Researcher: The target is a thioredoxin domain-containing protein from Bacillaceae, possibly a single domain of it. The site consists mostly of loops, with a little helix and strand.

Target sequence: MNSIKQLEQEIENKEKELMSIKQELAALRKQHPSFTVKDYTLTNTEGEKVLLSELFGEKNELIVIHNMGKSCSYCTLWADGFIGFTHHLENKAAFVLTSPDDFQTLSDFSKEREWTFKSVSTNGTTFKEDLGFKNKEGFWPGVSILLKDKDGTITHYSKAAFGPGDDYCSIWSLFELLPEGSGAWGPKHSYGE

Starting minibinder, 63 residues: VKSDMELFAYIFGRFDRLIKEDSGEARKEMEAILEALKASDNPIQRRYYLFFKHQYNNYEENR

Predicted starting complex, target first:
């Protein structure tokens, strides 16, 4: 009987279909009209004011992670995952995590987590609201891609929301291979209490 | 009708109210929201259940 081969073929077919849908989704996200982004003054983890344009460094593309702050354990999980990717990400584009926490809270927390990437506080700015990751009811997590042209003009190119089960944290897919999947599991800052 | 992202932000605001008020009415409201998310036909909303159920359990353990 070839029932195992039939199962493996069904799995392969589903993987091909998924890849096609992801390509379509990426294309749709890029069809959104670009818009000009202000050169916000933000605060780094040392308490220094920095311009958004400075976060690009030598790159013309910036990946902006919209963290919801220290109180969000899921946001911490997403950010912790980027530790292992930092030097890979920074080879391709500039990379920054943004948090609505004040700079001191962000500084202490990023040290606690041993985050290897740059972090900035957006506290006291309209940055997250203007980029579509905050409204009057609250924040939500995600990513924006910003571009800087030769004139120094910053534009928003694409964005995506984060959520449990997304493509931005590998833990989701790994746990779904366990006999019970993720079950009732959720991230904590530590698993000792 | 809210989009999924607008719904997420709305529920986050209701959870923030719960933390600040810490009242039986706020807990009852959050529990109703969680039941609706758990039962949703929308798989994105069922994943929001995981997010907010975890946050609610942490609140309960520390209240």
């Amino acid at each position: 009987m070839n029932s195992i081969k039939q199962l493996e073929q069904e799995i392969e077919n589903k993987e091909k279909e998924l890849m096609s849908i992801k390509q379509e989704l990426a294309a749709l996200r890029k069809q959104h009209p670009s818009f000009t982004v202000k050169d916000y003054t933000l605060t780094n983890t040392e308490g220094e004011k920095v311009l958004l344009s400075e976060l690009f460094g030598e790159k013309n593309e910036l990946i902006v992670i919209h963290n919801m702050g220290k109180s969000c354990s899921y946001c911490t999980l997403w950010a912790d995952g980027f530790i292992g990717f930092t030097h890979h990400l920074e080879n391709k584009a500039a990379f920054v995590l943004t948090s609505p926490d004040d700079f001191q809270t962000l500084s202490d927390f990023s040290k606690e987590r041993e985050w290897t990437f740059k972090s900035v506080s957006t506290n006291g700015t309209t940055f997250k609201e203007d980029l579509g990751f905050k409204n009057k009811e609250g924040f939500w997590p995600g990513v924006s891609i910003l571009l800087k042209d030769k004139d120094g003009t910053i534009t928003h190119y694409s964005k995506a929301a984060f959520g449990p089960g997304d493509d931005y944290c590998s833990i989701w897919s790994l746990f779904e291979l366990l006999p019970e999947g993720s079950g009732a599991w959720g991230p904590k800052h530590s698993y000792g209490e | 009708v809210k989009s999924d992202m607008e719904l997420f932000a709305y529920i986050f605001g209701r959870f923030d109210r719960l933390i600040k008020e810490d009242s039986g009415e706020a807990r009852k409201e959050m529990e109703a929201i969680l039941e609706a998310l758990k039962a949703s036909d929308n798989p994105i909303q069922r994943r929001y259940y995981l997010f907010f159920k975890h946050q609610y359990n942490n609140y309960e353990e520390n209240r």

Modeller: Every structure and binding outcome here is computed rather than measured.

Researcher: The first candidate is p.Arg47Met/p.Phe51Val, in binder helix 3. Arg47 lies against target Pro164 and Gly165, hydrogen bonding to the latter's backbone, while Phe51 contacts target Cys72, Tyr74 and Pro164. Should I worry about binding?

Modeller: Yes, it is predicted to worsen, and the binder has no reliable placement. Valine may cover that hydrophobic patch less well than a ring, but the two edits cannot be separated.

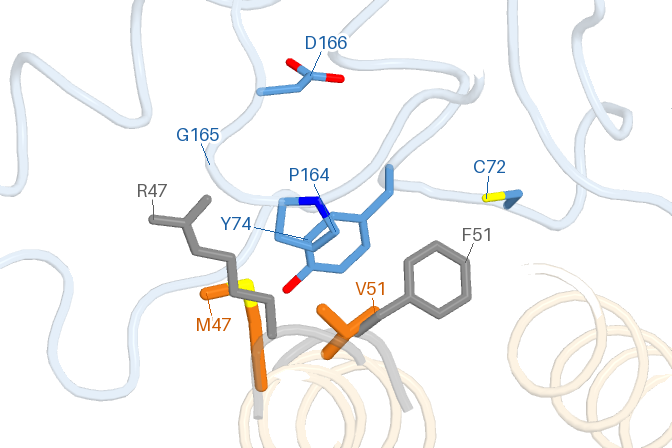
Binder p.Arg47Met/p.Phe51Val near target Cys72, Tyr74 and Pro164, with old side chains gray, new ones orange and target residues blue. Dashes in these pictures mark polar contacts in a single prediction; a bond that most other predictions lack is treated as absent in the text.

Researcher: In p.Lys20Ala/p.Arg47Phe, binder Lys20 in helix 1 has no lasting target contact, and Arg47 meets the target's Pro164 loop. Is my colleague right to expect poorer binding?

Modeller: Yes, according to the prediction. The pose is uncertain, so contacts offer no explanation, though a rigid ring may fit poorly against that loop.

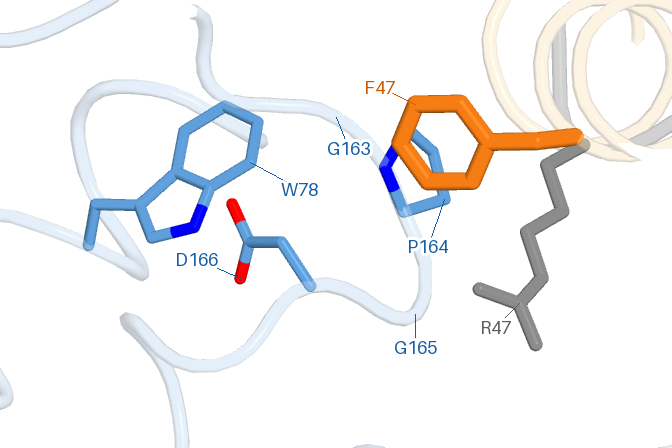
Binder p.Arg47Phe, overlaid on the earlier pose, near target Trp78, Pro164 and Gly165.

Researcher: With p.Leu50Lys, we replace a helix 3 leucine that only grazes target Tyr74. Up, down or flat?

Modeller: Predicted binding goes up, and this becomes the working design. Lys50 hydrogen bonds to target Ser182 and the Gly183 backbone, so its amine probably exploits polar partners that leucine cannot. A hydrogen bond to target Ser73 also passes from binder Gln55 to His54.

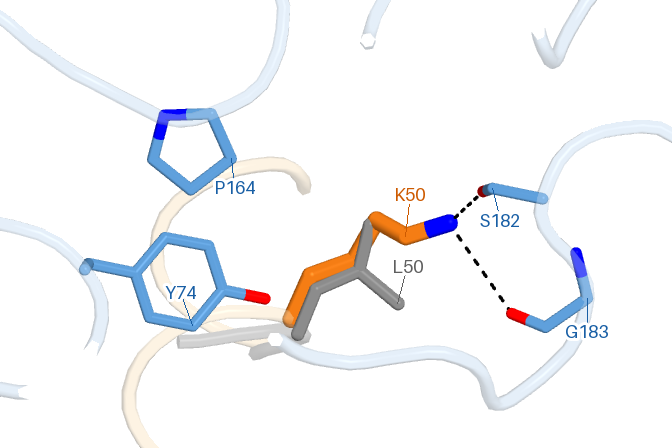
Binder p.Leu50Lys near target Tyr74, Ser182 and Gly183.

Researcher: Take p.Gln55Met, in helix 3, where glutamine now just brushes target Ser71 and Ser73. Is that cause for concern?

Modeller: Yes, modelled binding weakens. Methionine finds no stable contact, and may suit those serine hydroxyls less well than a polar amide does.

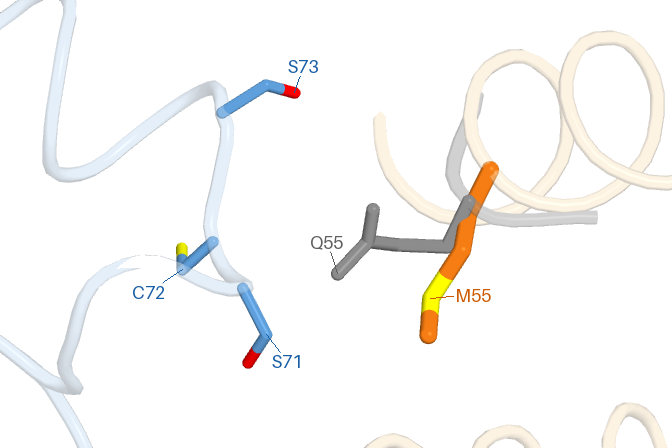
Binder p.Gln55Met near target Ser71, Cys72 and Ser73.

Researcher: Next is p.Phe8Met/p.Arg47Tyr/p.Phe51Val. Binder Phe8, in helix 1, rests on target Met68, Trp140 and Pro141. Arg47 bonds to the target's Pro164 backbone, and Phe51 covers the Cys72 patch. My colleague suspects weaker binding. Do you?

Modeller: Yes, far weaker in the prediction, with no dependable pose. Removing rings from both contact helices plausibly costs hydrophobic packing, although no single edit can be blamed.

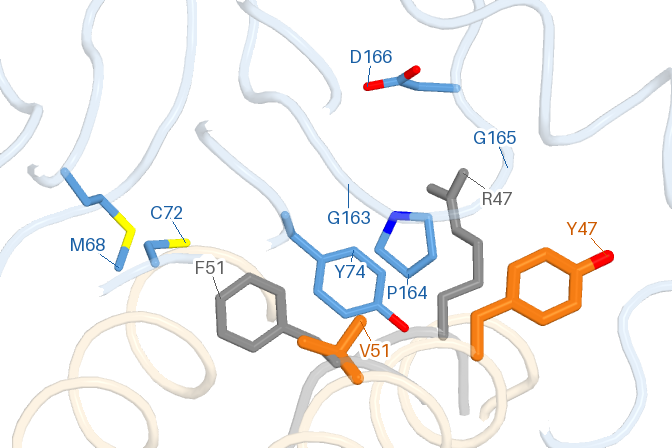
Binder p.Arg47Tyr/p.Phe51Val near target Cys72, Tyr74 and Pro164.

Researcher: In p.Met5Pro/p.Glu60Leu, binder Met5 in helix 1 touches target Phe133, Trp140 and Ala161, while Glu60 in helix 3 has no regular partner. Up, down or flat?

Modeller: About flat, as computed, so the working design stays. Pro5 keeps target Trp140 and Ala161 but loses Phe133. Binder Glu6 gains contact with Trp140, and His54 loses its bond to target Ser73. Proline is probably tolerated because a helix's first turn has less need of a backbone NH.

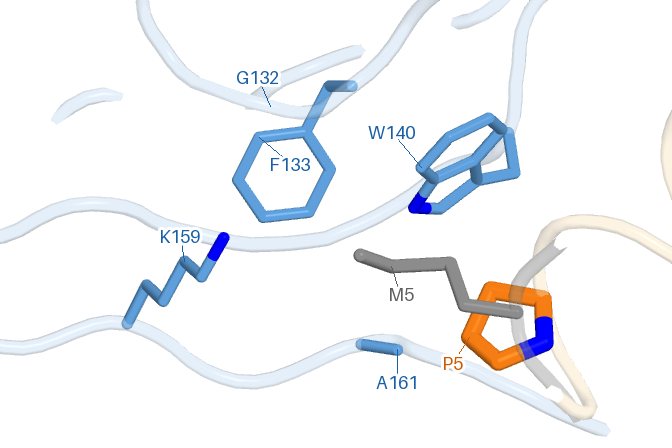
Binder p.Met5Pro near target Phe133, Trp140 and Ala161.

Researcher: Then p.Gln55Tyr replaces the glutamine skimming target Ser71 and Ser73. Should I be worried?

Modeller: Yes, predicted binding falls sharply, and no trustworthy pose emerges. Taken with methionine, this suggests that the position disfavors larger, more hydrophobic side chains.

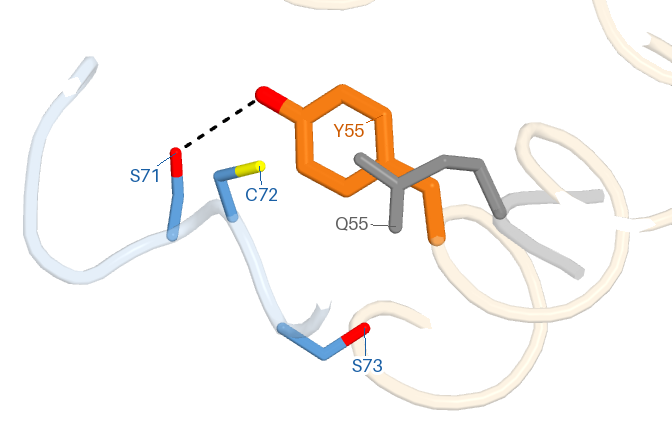
Binder p.Gln55Tyr near target Ser71, Cys72 and Ser73.

Researcher: Consider p.Phe12Met/p.Tyr48Glu/p.Phe51Leu. Binder Phe12 in helix 1 contacts target Met68. In helix 3, Tyr48 has no persistent contact, and Phe51 meets target Cys72, Tyr74 and Pro164. Does it bind more poorly, as my colleague thinks?

Modeller: Yes, it is predicted to bind much more poorly, and its placement is unresolved. That again fits a need for a ring at position 51, but the accompanying edits could also be responsible.

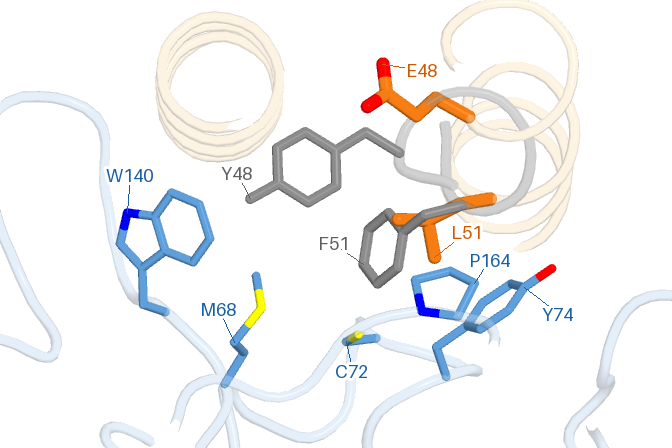
Binder p.Tyr48Glu/p.Phe51Leu near target Cys72, Tyr74 and Pro164.

Researcher: Now p.Met5Pro/p.Arg47Gly/p.His54Ser. Binder Met5 sits on the target's Trp140 patch and Arg47 on its Pro164 loop. His54, in helix 3, contacts target Tyr74, Gly186 and Pro187, with hydrogen bonds to Ser73 and the Pro187 backbone. Up, down or flat?

Modeller: Up, in the prediction, and all three edits enter the working design. Pro5 holds target Trp140 and Ala161, Gly47 and Ser54 hardly reach the target, and Phe51 loses target Pro164. These thinner contacts don't explain the gain, but they suggest that Arg47 and His54 are dispensable in this combination.

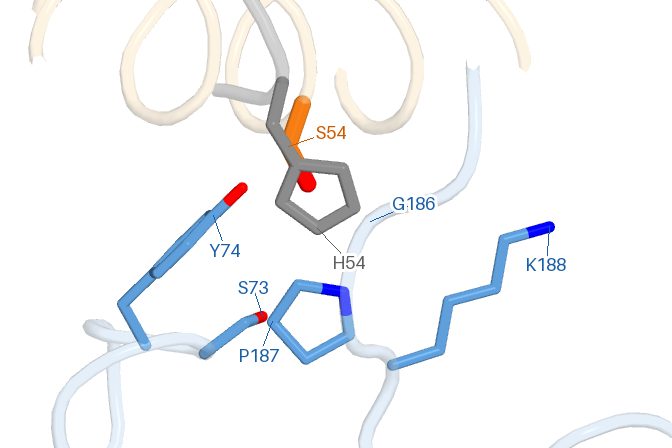
Binder p.His54Ser near target Ser73, Tyr74, Gly186 and Pro187.

Researcher: In p.Glu6Ser/p.Gly13Tyr/p.Gly47Glu, binder Glu6 in helix 1 leans on target Trp140. Gly13, in the same helix, grazes target Glu137, and Gly47 grazes Pro164. Should I fear for binding?

Modeller: Yes, a large loss is predicted, without a credible pose. Replacing glycines may crowd places where the binder runs close to target loops, though the individual effects are unknown.

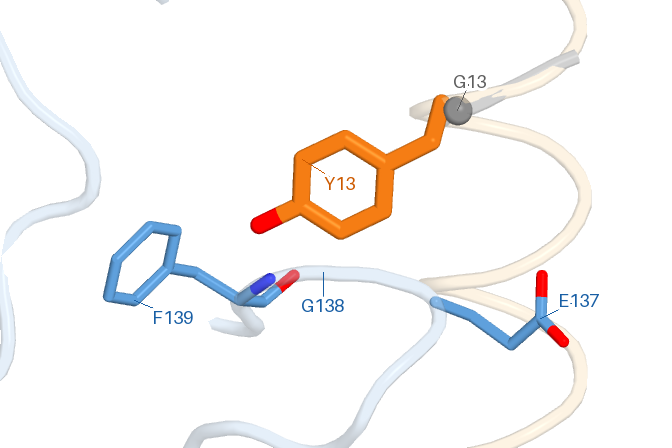
Binder p.Gly13Tyr, overlaid on the earlier pose, near target Glu137, Gly138 and Phe139.

Researcher: With p.Phe12His/p.Phe51Tyr, we alter the binder ring on target Met68 and the one on Cys72 and Tyr74. My colleague expects weaker binding. Do you agree?

Modeller: No, it is predicted to bind more strongly, and both edits join the working design. His12 and Tyr51 keep those partners. Binder Ala9 gains target Glu137, while Phe8 loses target Pro141. Both replacements retain a flat ring while adding polarity, which may suit partly exposed patches, but neither earns the credit alone.

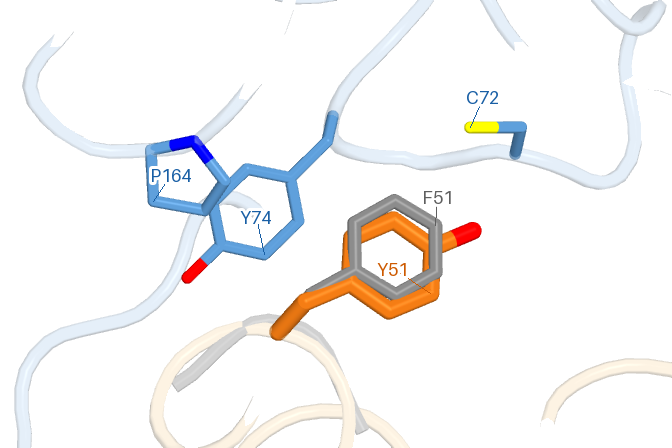
Binder p.Phe51Tyr near target Cys72, Tyr74 and Pro164.

Researcher: What about p.Lys2Arg, in the binder's opening loop, where lysine has no consistent target contact? Up, down or flat?

Modeller: Predicted binding is roughly flat, so the edit is not kept. Arg2 forms a salt bridge with target Glu137, but such a pair on a flexible end may gain little over contact with water.

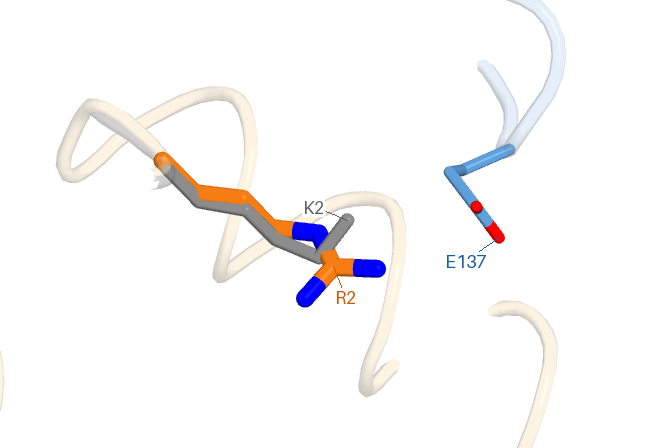
Binder p.Lys2Arg near target Glu137.

Researcher: Take p.Pro5Glu/p.Lys50Leu/p.Tyr51Phe. Binder Pro5 touches target Trp140 and Ala161, and Tyr51 touches target Cys72 and Tyr74. Lys50 now has a salt bridge to target Glu176, a hydrogen bond to Ser182 and a backbone hydrogen bond to Tyr74. Any reason to worry?

Modeller: Yes, computed binding is far worse. Glu5 and Phe51 keep the same partners, but Leu50 only brushes target Tyr74 and Gly183. The binder shifts, its Glu6 leaving target Trp140 and its Ala9 leaving Glu137. Losing lysine's polar bonds is a likely contributor, though that edit isn't isolated here.

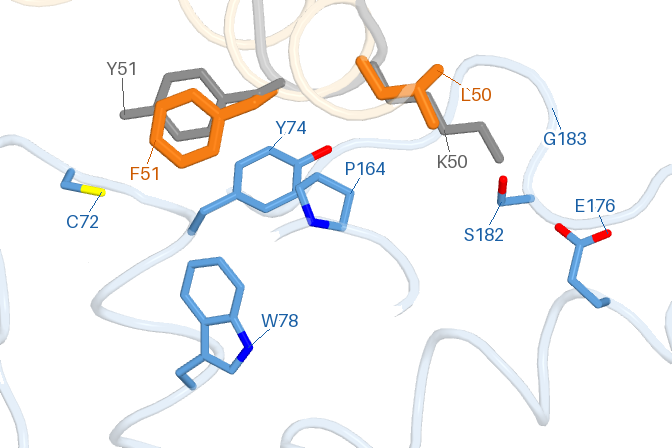
Binder p.Lys50Leu/p.Tyr51Phe near target Cys72, Tyr74, Glu176 and Ser182.

Researcher: In p.Pro5Met/p.Lys50Glu/p.Glu61Gln, binder Pro5 rests on target Trp140 and Ala161, Lys50 pairs with target Glu176, and Glu61 in helix 3 pairs with target Lys188. Is my colleague right that binding suffers?

Modeller: Yes, severely in the prediction, and the pose is unreliable. The edits remove the charges needed for both salt bridges, and Glu50 could repel target Glu176.

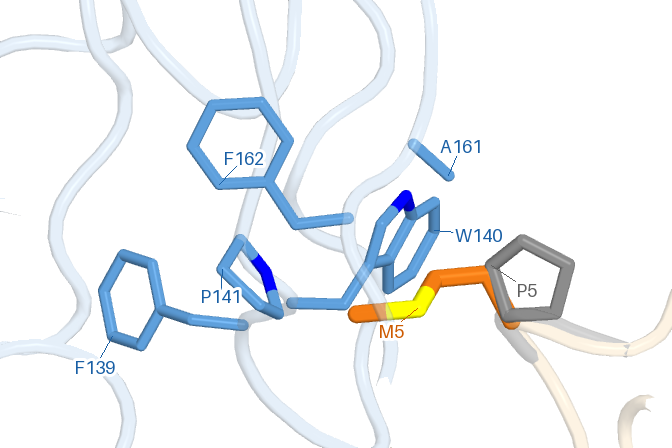
Binder p.Pro5Met, overlaid on the earlier pose, near target Trp140 and Ala161.

Researcher: In p.Ala9Ser/p.Tyr10Lys/p.Lys50Ala, binder Ala9 in helix 1 nestles against target Glu137, Gly138 and Trp140. Its neighbor Tyr10 also touches Glu137, and Lys50 bonds to target Tyr74, Glu176 and Ser182. Up, down or flat?

Modeller: Predicted binding goes far down, with no convincing placement. Losing the lysine may again matter, as may disturbing the fit of helix 1.

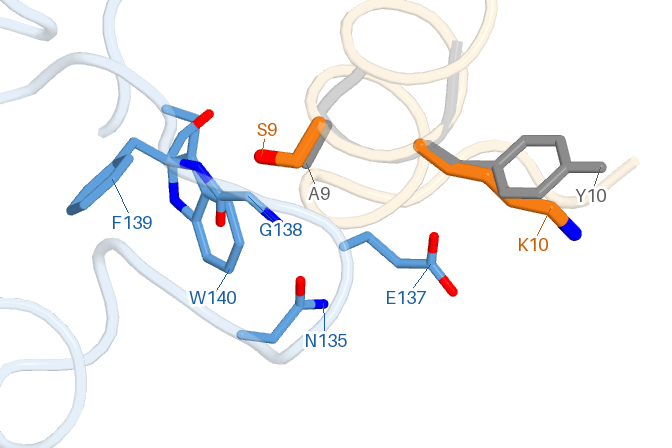
Binder p.Ala9Ser/p.Tyr10Lys, overlaid on the earlier pose, near target Glu137, Gly138 and Trp140.

Researcher: Which design comes out best overall?

Modeller: The one carrying p.Met5Pro/p.Phe12His/p.Arg47Gly/p.Leu50Lys/p.Phe51Tyr/p.His54Ser. It is predicted to bind far better than the start, and its interface is modelled with confidence.

Final sequence: VKSDPELFAYIHGRFDRLIKEDSGEARKEMEAILEALKASDNPIQRGYYKYFKSQYNNYEENR

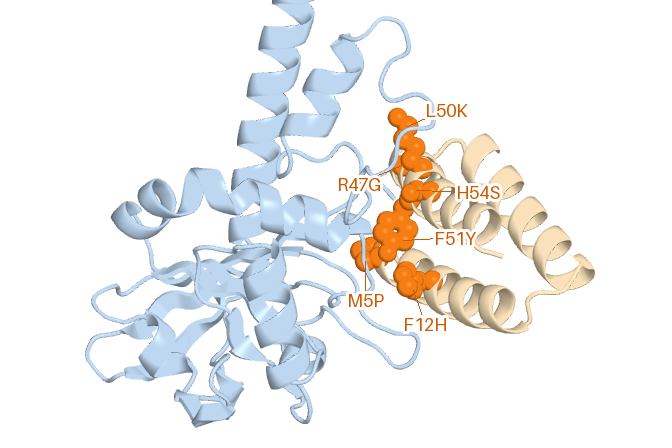
The whole final complex, with the target pale blue, the binder pale orange and side chains differing from the start as orange spheres.

Researcher: What does this target want from a binder?

Modeller: The predictions favor two contact helices. In binder helix 1, Pro5, Glu6, Phe8 and a small Ala9 gather around target Trp140, with methionine apparently also acceptable at position 5. Rings at binder positions 8 and 12 cover target Met68, and Tyr10 lies against target Glu137.

In helix 3, the best-supported choice is lysine at 50, reaching target Glu176 and Ser182. The favored design also has an aromatic ring at 51 over target Cys72 and Tyr74, glutamate at 61 opposite target Lys188, and small residues at 47 and 54, although that evidence comes from combined edits.

The predictions argue against methionine or tyrosine in place of binder Gln55 and against removing Lys50. Less directly, they disfavor aliphatic side chains at 51 and bulk at 13.